# Replacements in an antibody Fv against a Stenotrophomonas DUF192 domain-containing protein

Target sequence, possibly a single domain of the protein: MQRLALYRQGHCLLADVGHARRWHQRARGLLLRAPLQPGQGLLIEPCASVHTCFMGYALDLVFLDRAQRVLGWRENLPPWRAAGLRGAHATLELPAGSLIGLGLQIGQALHWQPSPPAPSTDATDMETP

Starting Fv: VH: EVQLQQSGAELVRAGSSVKMSCKASGYTFTDHYMNWVKQRPGQGLEWIGYIDPEDGDTKYNEKFKGKTTLTVDKSSSTAYMQLRSLTSEDSAVYFCARDLGEGNTVAFDYWGQGTTLTVSS VL: DISMTQGTSSLSARLGDRVTISCRASQDIQKNVNWYQQKPDGTVSLLIYYANKLHSGVPSRFSGSGSGTDYSLTISTLEQEDIATYFCQQDFTLSDTFGGGTKLEIK

Predicted starting complex, target first:
Amino acid sequence: MQRLALYRQGHCLLADVGHARRWHQRARGLLLRAPLQPGQGLLIEPCASVHTCFMGYALDLVFLDRAQRVLGWRENLPPWRAAGLRGAHATLELPAGSLIGLGLQIGQALHWQPSPPAPSTDATDMETP
Amino acid sequence: EVQLQQSGAELVRAGSSVKMSCKASGYTFTDHYMNWVKQRPGQGLEWIGYIDPEDGDTKYNEKFKGKTTLTVDKSSSTAYMQLRSLTSEDSAVYFCARDLGEGNTVAFDYWGQGTTLTVSS
Amino acid sequence: DISMTQGTSSLSARLGDRVTISCRASQDIQKNVNWYQQKPDGTVSLLIYYANKLHSGVPSRFSGSGSGTDYSLTISTLEQEDIATYFCQQDFTLSDTFGGGTKLEIK
Repeated sequence: MQRLALYRQGHCLLADVGHARRWHQRARGLLLRAPLQPGQGLLIEPCASVHTCFMGYALDLVFLDRAQRVLGWRENLPPWRAAGLRGAHATLELPAGSLIGLGLQIGQALHWQPSPPAPSTDATDMETP
Repeated sequence: EVQLQQSGAELVRAGSSVKMSCKASGYTFTDHYMNWVKQRPGQGLEWIGYIDPEDGDTKYNEKFKGKTTLTVDKSSSTAYMQLRSLTSEDSAVYFCARDLGEGNTVAFDYWGQGTTLTVSS
Repeated sequence: DISMTQGTSSLSARLGDRVTISCRASQDIQKNVNWYQQKPDGTVSLLIYYANKLHSGVPSRFSGSGSGTDYSLTISTLEQEDIATYFCQQDFTLSDTFGGGTKLEIK
């Protein structure tokens, strides 16, 4: 799974966002993975709707169009719920409370770059080139 | 002025198909999703689905999957809904409605006048 | 699926009365509720979106309120032209759901 970092005006807002593009990555979502930590997320593409069934924690959601512009969001979606926004091409899942610090605005384009390699040798990442 | 002009009343036989139209004017047709809503006599409103006029992408209420096909013709700014395998349960007024598409919500800000469908025996 | 419940199917009030129409969602929908008016001739129009935002051209006697699962539409001073059926709708999920409607009549 490719890792992305979110930037705004040269500042990194999210350092470690998984990019789920393959059908099995999108279907699984966050299930059976370590809970998201601050600065982490999961970008699911294509995706206009998500569910939190079988999860033990709440999420913040950001809905993006094909140009990666913010269409809208949902805050603190608890386990065993669903949410969606029509027109979305991608959904960004974040730890609950993340949106407060991001200051997102409707129509704002998100700029993604590949995550810089960390100096650590963490083997939990299953990214393929 | 935004207007959604729907095709006229239809009387059709059970088992057949019908295709109704919704012609949009007064705005850029491809900037707003088009929704379809069913209302049986004396009943509430039931969302059928939407279509993105830009690329033809659709979403259907599960109840209407297999029953309904939504399409658009961008050159005429017209949305279409086809209903197949008609039964008496399909007798209703059908509305088209565009979405507002503003931020966290997608309210239906303009509605067509409705097309009455009557399915006979 | 999210269900939307309008507990009163029919309501009678006098001209000039303050009228409140209620809507309850089966889960927290975070103000993702819209209100529509259907006139007796069948014409449908948007009144309120996102719980409390007034749609362009809608008279200021209409207002919306609520949070979580409980929402309401208020008409501050009922007028003759407000004879209609009122529907709430959730758009928190991709599968929109309407309430059953509240028919408003003048005594």

Antibody residues carry the prefix H: (heavy) or L: (light), target residues carry none, and numbering runs sequentially along each chain. Nothing here is measured: all structures and effects are computed predictions.

The site consists of strands and loops around two target arginines. Arg86 forms a salt bridge with L:Asp96 and a hydrogen bond with H:Asn35, while H:Tyr50, H:Val106 and L:Leu94 surround it. Arg74 hydrogen-bonds to the antibody backbone and, along with Leu77 and Ala83, lies against L:Phe92.

Each round modifies the incumbent, the best design so far.

## Round 1: L:Gln30→Arg and L:Asn32→Trp

These CDR-L1 replacements are predicted to diminish binding greatly. In the incumbent, L:Gln30 hydrogen-bonds to the Glu75 backbone and L:Asn32 grazes Arg74. The variant has no reliable docked structure. Added positive charge or bulk near Arg74 may be responsible, and neither replacement is kept.

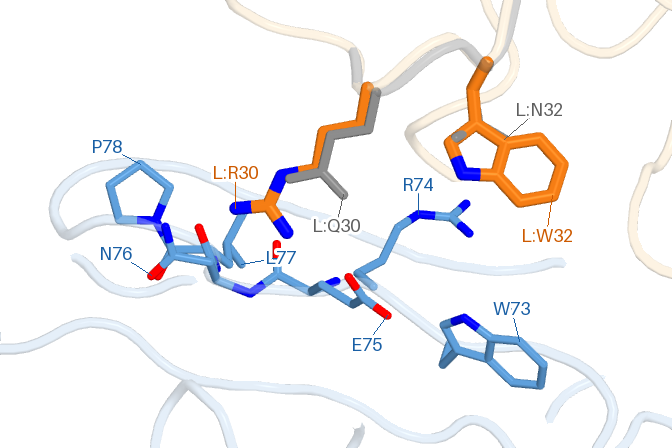
L:Gln30→Arg and L:Asn32→Trp are overlaid on the earlier pose near Arg74 and Glu75, with old side chains gray, new ones orange and target residues blue. Each close-up shows one of several predicted models, with close polar atoms joined by dashes; the text follows the consensus of the predictions, so the two can differ.

## Round 2: H:Phe108→Tyr and L:Phe92→Leu

This pair is predicted to be very harmful and is dropped. H:Phe108 in CDR-H3 only brushes Arg86, whereas L:Phe92 in CDR-L3 covers Arg74, Leu77 and Ala83. Leucine may be a poor substitute for that broad ring, but the variant cannot be placed confidently, and the heavy-chain change could contribute.

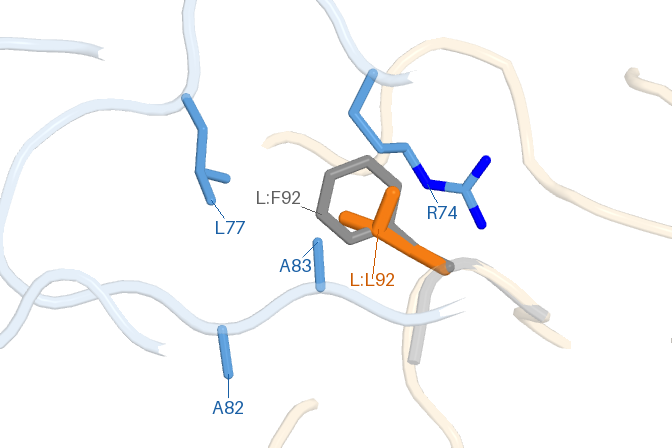
L:Phe92→Leu is overlaid on the earlier pose beside Arg74, Leu77 and Ala83.

## Round 3: L:Gln27→Leu and L:Phe92→Met

Predicted binding diminishes sharply, so the starting design stays. L:Gln27 in CDR-L1 originally rests against Arg81, but the variant's contacts are too uncertain to read. Methionine at L:92 is hydrophobic yet flexible, which hints that this patch needs a ring's shape as well as nonpolar surface.

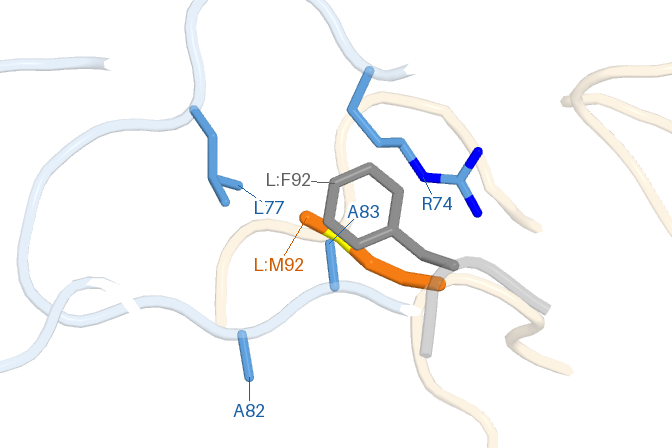
L:Phe92→Met is shown with Arg74, Leu77 and Ala83.

## Round 4: H:Gly101→Tyr and H:Val106→Ser

Together, these CDR-H3 replacements are predicted to boost binding, and both enter the incumbent. H:Gly101 has no stable contact, while tyrosine reaches Leu71. Serine at H:106 preserves valine's packing against Arg86 and adds a hydrogen bond to it. Nearby, H:Asn104 loses its packing with Trp73 but gains a backbone-to-backbone hydrogen bond with Leu71. The benefit could come from covering the leucine, from the new polar bonds, or from both.

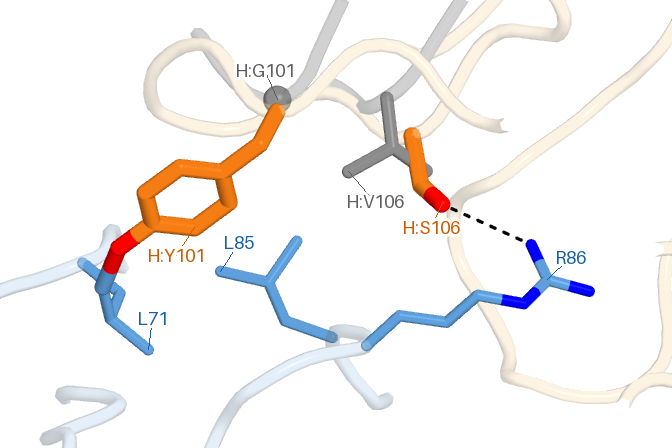
H:Gly101→Tyr and H:Val106→Ser appear with Leu71, Leu85 and Arg86.

## Round 5: H:Asp31→Lys and L:Val33→Leu

The pair is predicted to be harmless but brings no gain, so the incumbent stands. Neither position, in CDR-H1 and CDR-L1 respectively, holds a steady target contact before or after. That probably explains why even a charge reversal is tolerated.

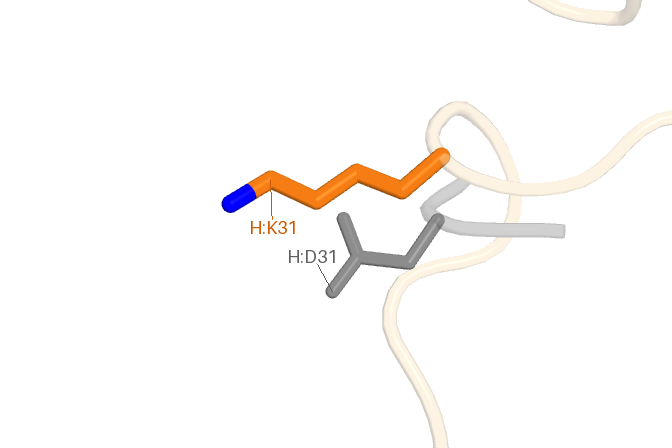
H:Asp31→Lys is shown with no target residue close enough to draw.

## Round 6: H:Asp31→Lys and H:Glu102→Gly

This combination is predicted to be helpful, and both replacements carry forward. H:Lys31 still makes no steady contact. H:Glu102 makes none either, while the glycine replacing it just reaches Leu71. Neighbouring H:Tyr101 gains a hydrogen bond to Asp65, and L:Gln27 loosens from Arg81.

Glycine may let CDR-H3 settle differently, or removing negative charge may ease the approach to Asp65. Round 5 points toward H:Gly102 as the cause, although it is never tested alone.

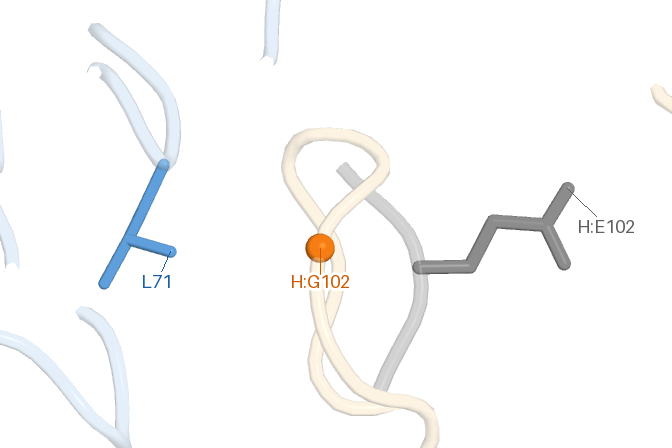
H:Glu102→Gly is drawn beside Leu71.

## Round 7: H:Asp99→Thr and L:Gln27→Trp

A boost in binding is predicted, making this variant the incumbent. H:Asp99 in CDR-H3 forms a salt bridge with Arg86, whereas threonine simply packs against it. At L:27, a glancing contact with Arg81 becomes packing against both Arg81 and Ala82.

Tryptophan's flat ring is well suited to lying along an arginine. It may outweigh the lost salt bridge, or that bridge may be dispensable because L:Asp96 already pairs with Arg86.

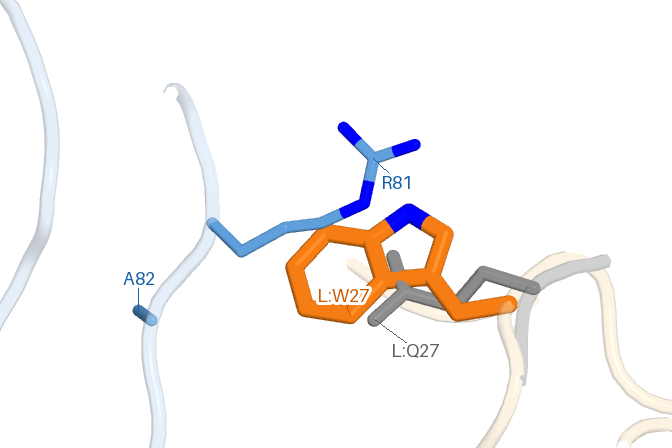
L:Gln27→Trp is shown with Arg81 and Ala82.

## Round 8: H:Tyr101→Asp and L:Asp91→Gly

These replacements are predicted to diminish binding and are discarded. Aspartate at H:101 loses both the Asp65 hydrogen bond and the Leu71 packing, and Asp65 may repel it. Glycine at L:91 in CDR-L3 retains the backbone hydrogen bond to Arg74, so the missing tyrosine is the likelier cause. New contacts elsewhere, including H:Asn104 with Ile106 and L:Asn32 with Arg74, apparently do not compensate.

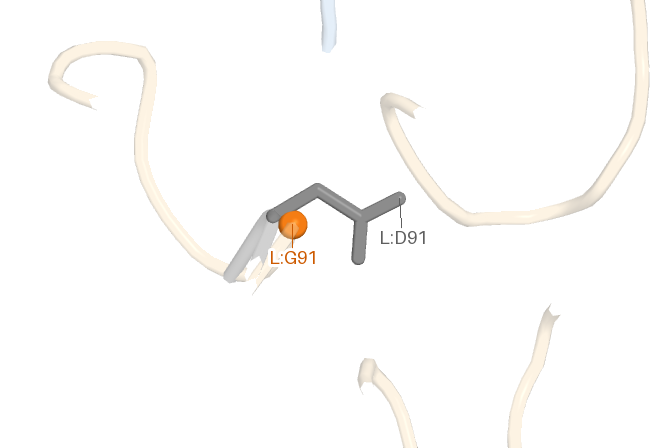
L:Asp91→Gly appears with no target residue near enough to draw.

## Round 9: L:Asn32→Phe and L:Tyr50→Leu

Predicted binding is essentially unchanged, and the incumbent remains. Phenylalanine lies against Arg74, which asparagine only grazes, while L:50 in CDR-L2 has no steady contact with either side chain. A salt bridge also appears between H:Asp52 and Arg66. The contacts do not explain why these additions bring no benefit.

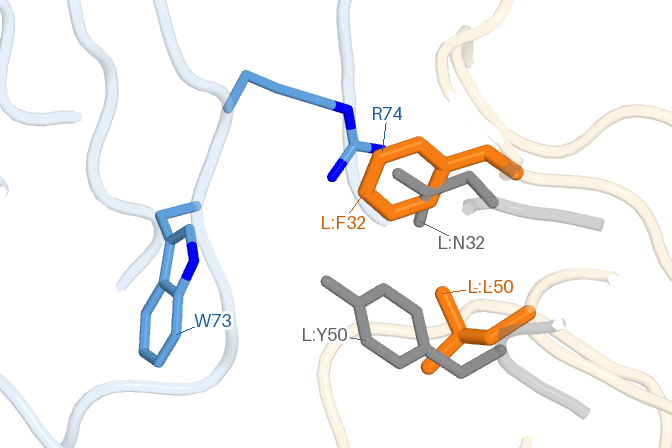
L:Asn32→Phe and L:Tyr50→Leu are drawn with Trp73 and Arg74.

## Round 10: H:Tyr101→Thr and L:Asp91→Arg

The prediction is that this pair is severely harmful, and it is set aside. No dependable pose emerges. Threonine is probably too short to span Leu71 and Asp65 as tyrosine does, and arginine puts positive charge at a position whose backbone binds Arg74. Either could disrupt the interface.

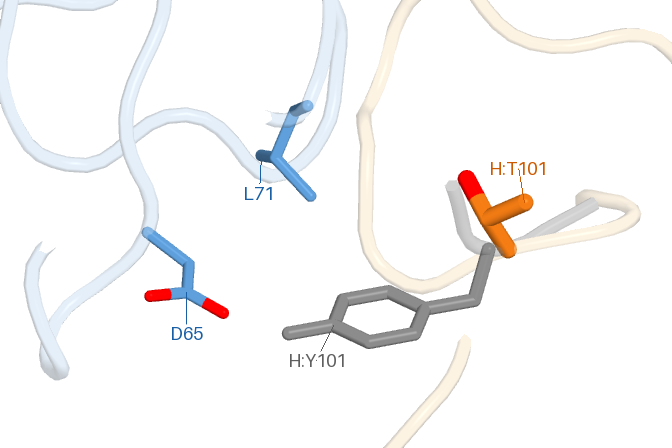
H:Tyr101→Thr is overlaid on the earlier pose near Asp65 and Leu71.

## Round 11: H:Ser106→Gly and L:Phe92→Asn

These changes are predicted to diminish binding greatly, so neither is kept. Asparagine retains the backbone bond with Gly84 and adds a hydrogen bond to the Ala82 backbone, but loses all of phenylalanine's packing. The backbone bonds from L:91 and L:92 to Arg74 also disappear, as does the bond from L:Gln30 to Glu75.

Glycine at H:106 hydrogen-bonds to Arg86 through its backbone but lacks serine's packing. The surroundings of both arginines thus seem to loosen.

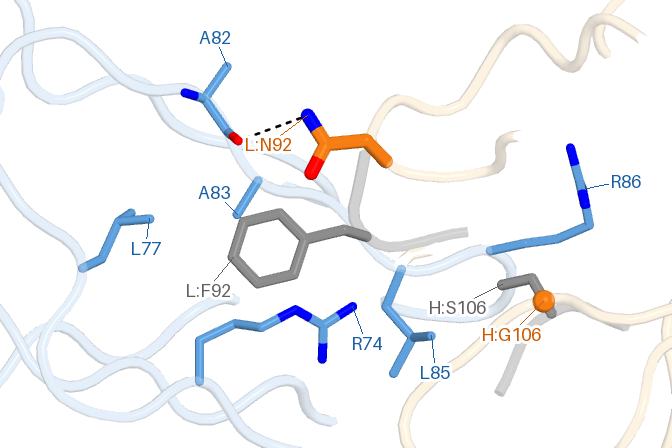
L:Phe92→Asn and H:Ser106→Gly appear with Arg74, Leu77, Ala82, Ala83 and Arg86.

## Round 12: H:Gly103→Thr and L:Phe92→Tyr

A harmful effect is predicted, and the incumbent stays. Tyrosine reproduces phenylalanine's contacts, and threonine, like glycine, only skims Leu71 and Ile106. H:Asp52 even gains a salt bridge with Arg66, and H:Phe108 packs against Arg86, so the contacts leave the result unexplained. The hydroxyl may be costly to bury, or branched threonine may strain CDR-H3.

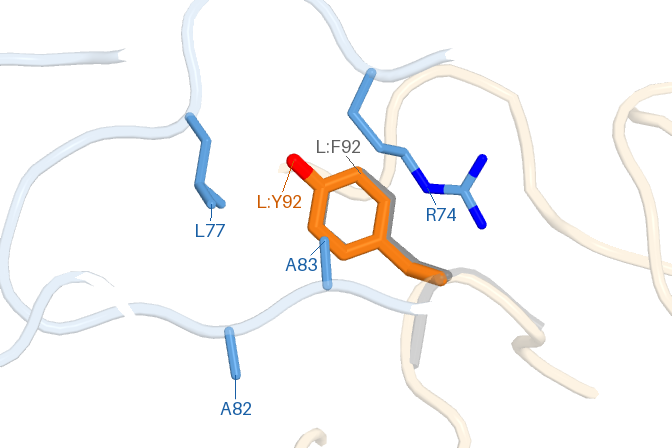
L:Phe92→Tyr is shown among Arg74, Leu77, Ala82 and Ala83.

## Round 13: H:Ser106→Val and L:Trp27→Gln

Restoring these two starting residues is predicted to diminish binding. Valine packs against Leu85 and Arg86 but lacks serine's hydrogen bond to the Arg86 backbone. Glutamine scarcely reaches Arg81 and Ala82, which tryptophan covers. H:Asn104 also loses its hydrogen bond to Arg74. Serine and tryptophan stay, though their separate contributions remain unknown.

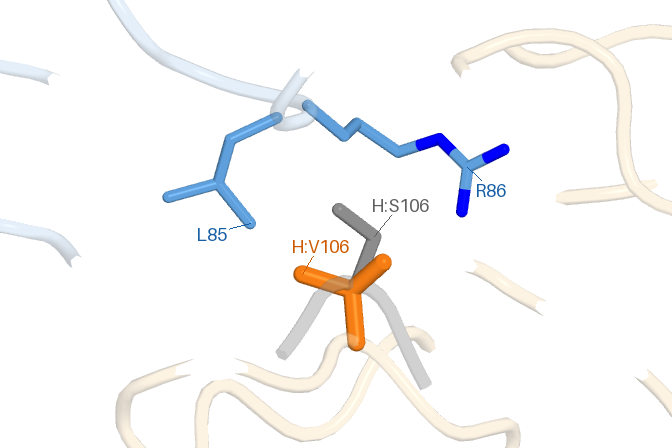
H:Ser106→Val is drawn beside Leu85 and Arg86.

## Round 14: H:Thr105→Asp and L:Tyr50→Asp

The two aspartates are predicted to be very harmful and are not adopted. H:105 brushes Leu85 before and after, and L:50 remains without steady contact. Only the hydrogen bond from H:Asn104 to Arg74 is lost, which seems little for so large an effect. Partly burying charges without partners is one possible further cost.

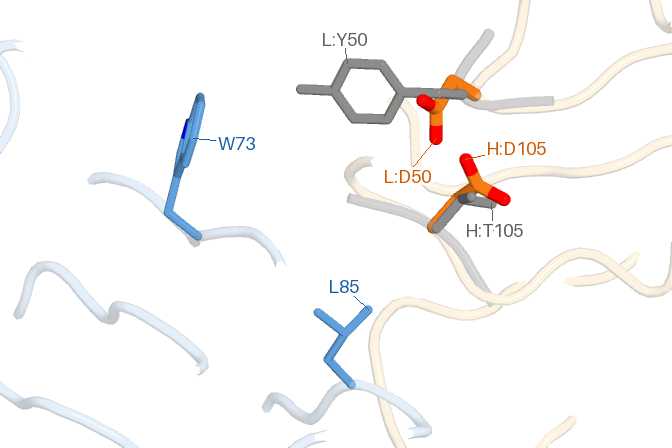
H:Thr105→Asp and L:Tyr50→Asp appear with Trp73 and Leu85.

## Round 15: H:Tyr33→Pro and L:Leu94→Glu

This pair is predicted to be neutral, leaving the incumbent in place. Proline in CDR-H1 keeps tyrosine's contact with Arg86 but loses Gly87. Glutamate in CDR-L3 still lies against Ala48, Ser49 and Gly84 and keeps the backbone bond to Arg86. It trades leucine's packing with Leu85 and Arg86 for a hydrogen bond to Ser49. Gains and losses may roughly cancel.

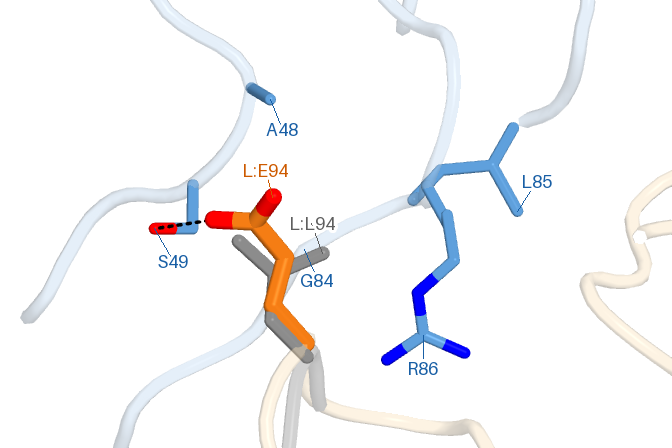
L:Leu94→Glu is shown with Ala48, Ser49, Gly84, Leu85 and Arg86.

## The resulting design

The best design overall comes from round 7: VH: EVQLQQSGAELVRAGSSVKMSCKASGYTFTKHYMNWVKQRPGQGLEWIGYIDPEDGDTKYNEKFKGKTTLTVDKSSSTAYMQLRSLTSEDSAVYFCARTLYGGNTSAFDYWGQGTTLTVSS VL: DISMTQGTSSLSARLGDRVTISCRASWDIQKNVNWYQQKPDGTVSLLIYYANKLHSGVPSRFSGSGSGTDYSLTISTLEQEDIATYFCQQDFTLSDTFGGGTKLEIK

It carries H:Asp31→Lys, H:Asp99→Thr, H:Gly101→Tyr, H:Glu102→Gly, H:Val106→Ser and L:Gln27→Trp. Together they are predicted to boost binding greatly over the start, and the interface is modelled with confidence.

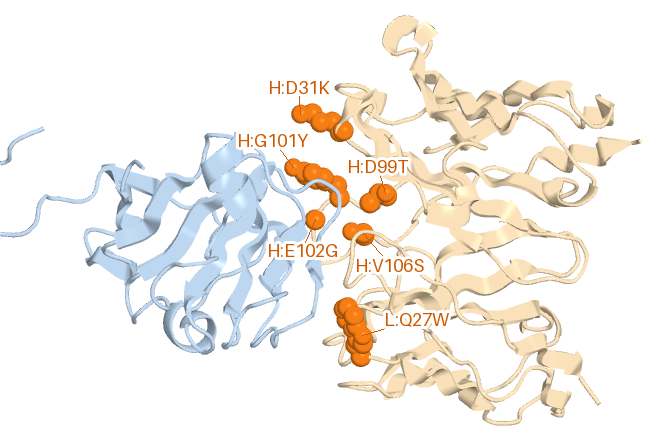
The whole complex shows the target in pale blue, the Fv in pale orange and the replaced side chains as orange spheres.

## What this target wants from a binder

The predictions favor enclosing both central arginines. Around Arg86, that means aromatic walls from H:Tyr33, H:Trp47 and H:Tyr50, packing from L:Leu94, a counter-charge at L:Asp96, and small hydrogen-bonding side chains at H:Asn35 and H:Ser106. A second acid at H:99 appears unnecessary, and H:33 and L:94 allow some variation.

Around Arg74, they favor hydrogen bonds from H:Asn104 and the CDR-L3 backbone, with phenylalanine at L:92. Every variant replacing that phenylalanine fares worse, even with tyrosine, although each also carries a second change. Farther out, the favored designs have tyrosine at H:101 for Leu71 and Asp65, flexible glycines at H:102 and H:103, and tryptophan at L:27 for Arg81 and Ala82.

With the same caution about paired changes, the predictions argue against short side chains at H:101, arginine at L:30 or L:91 near Arg74, and aspartates together at H:105 and L:50.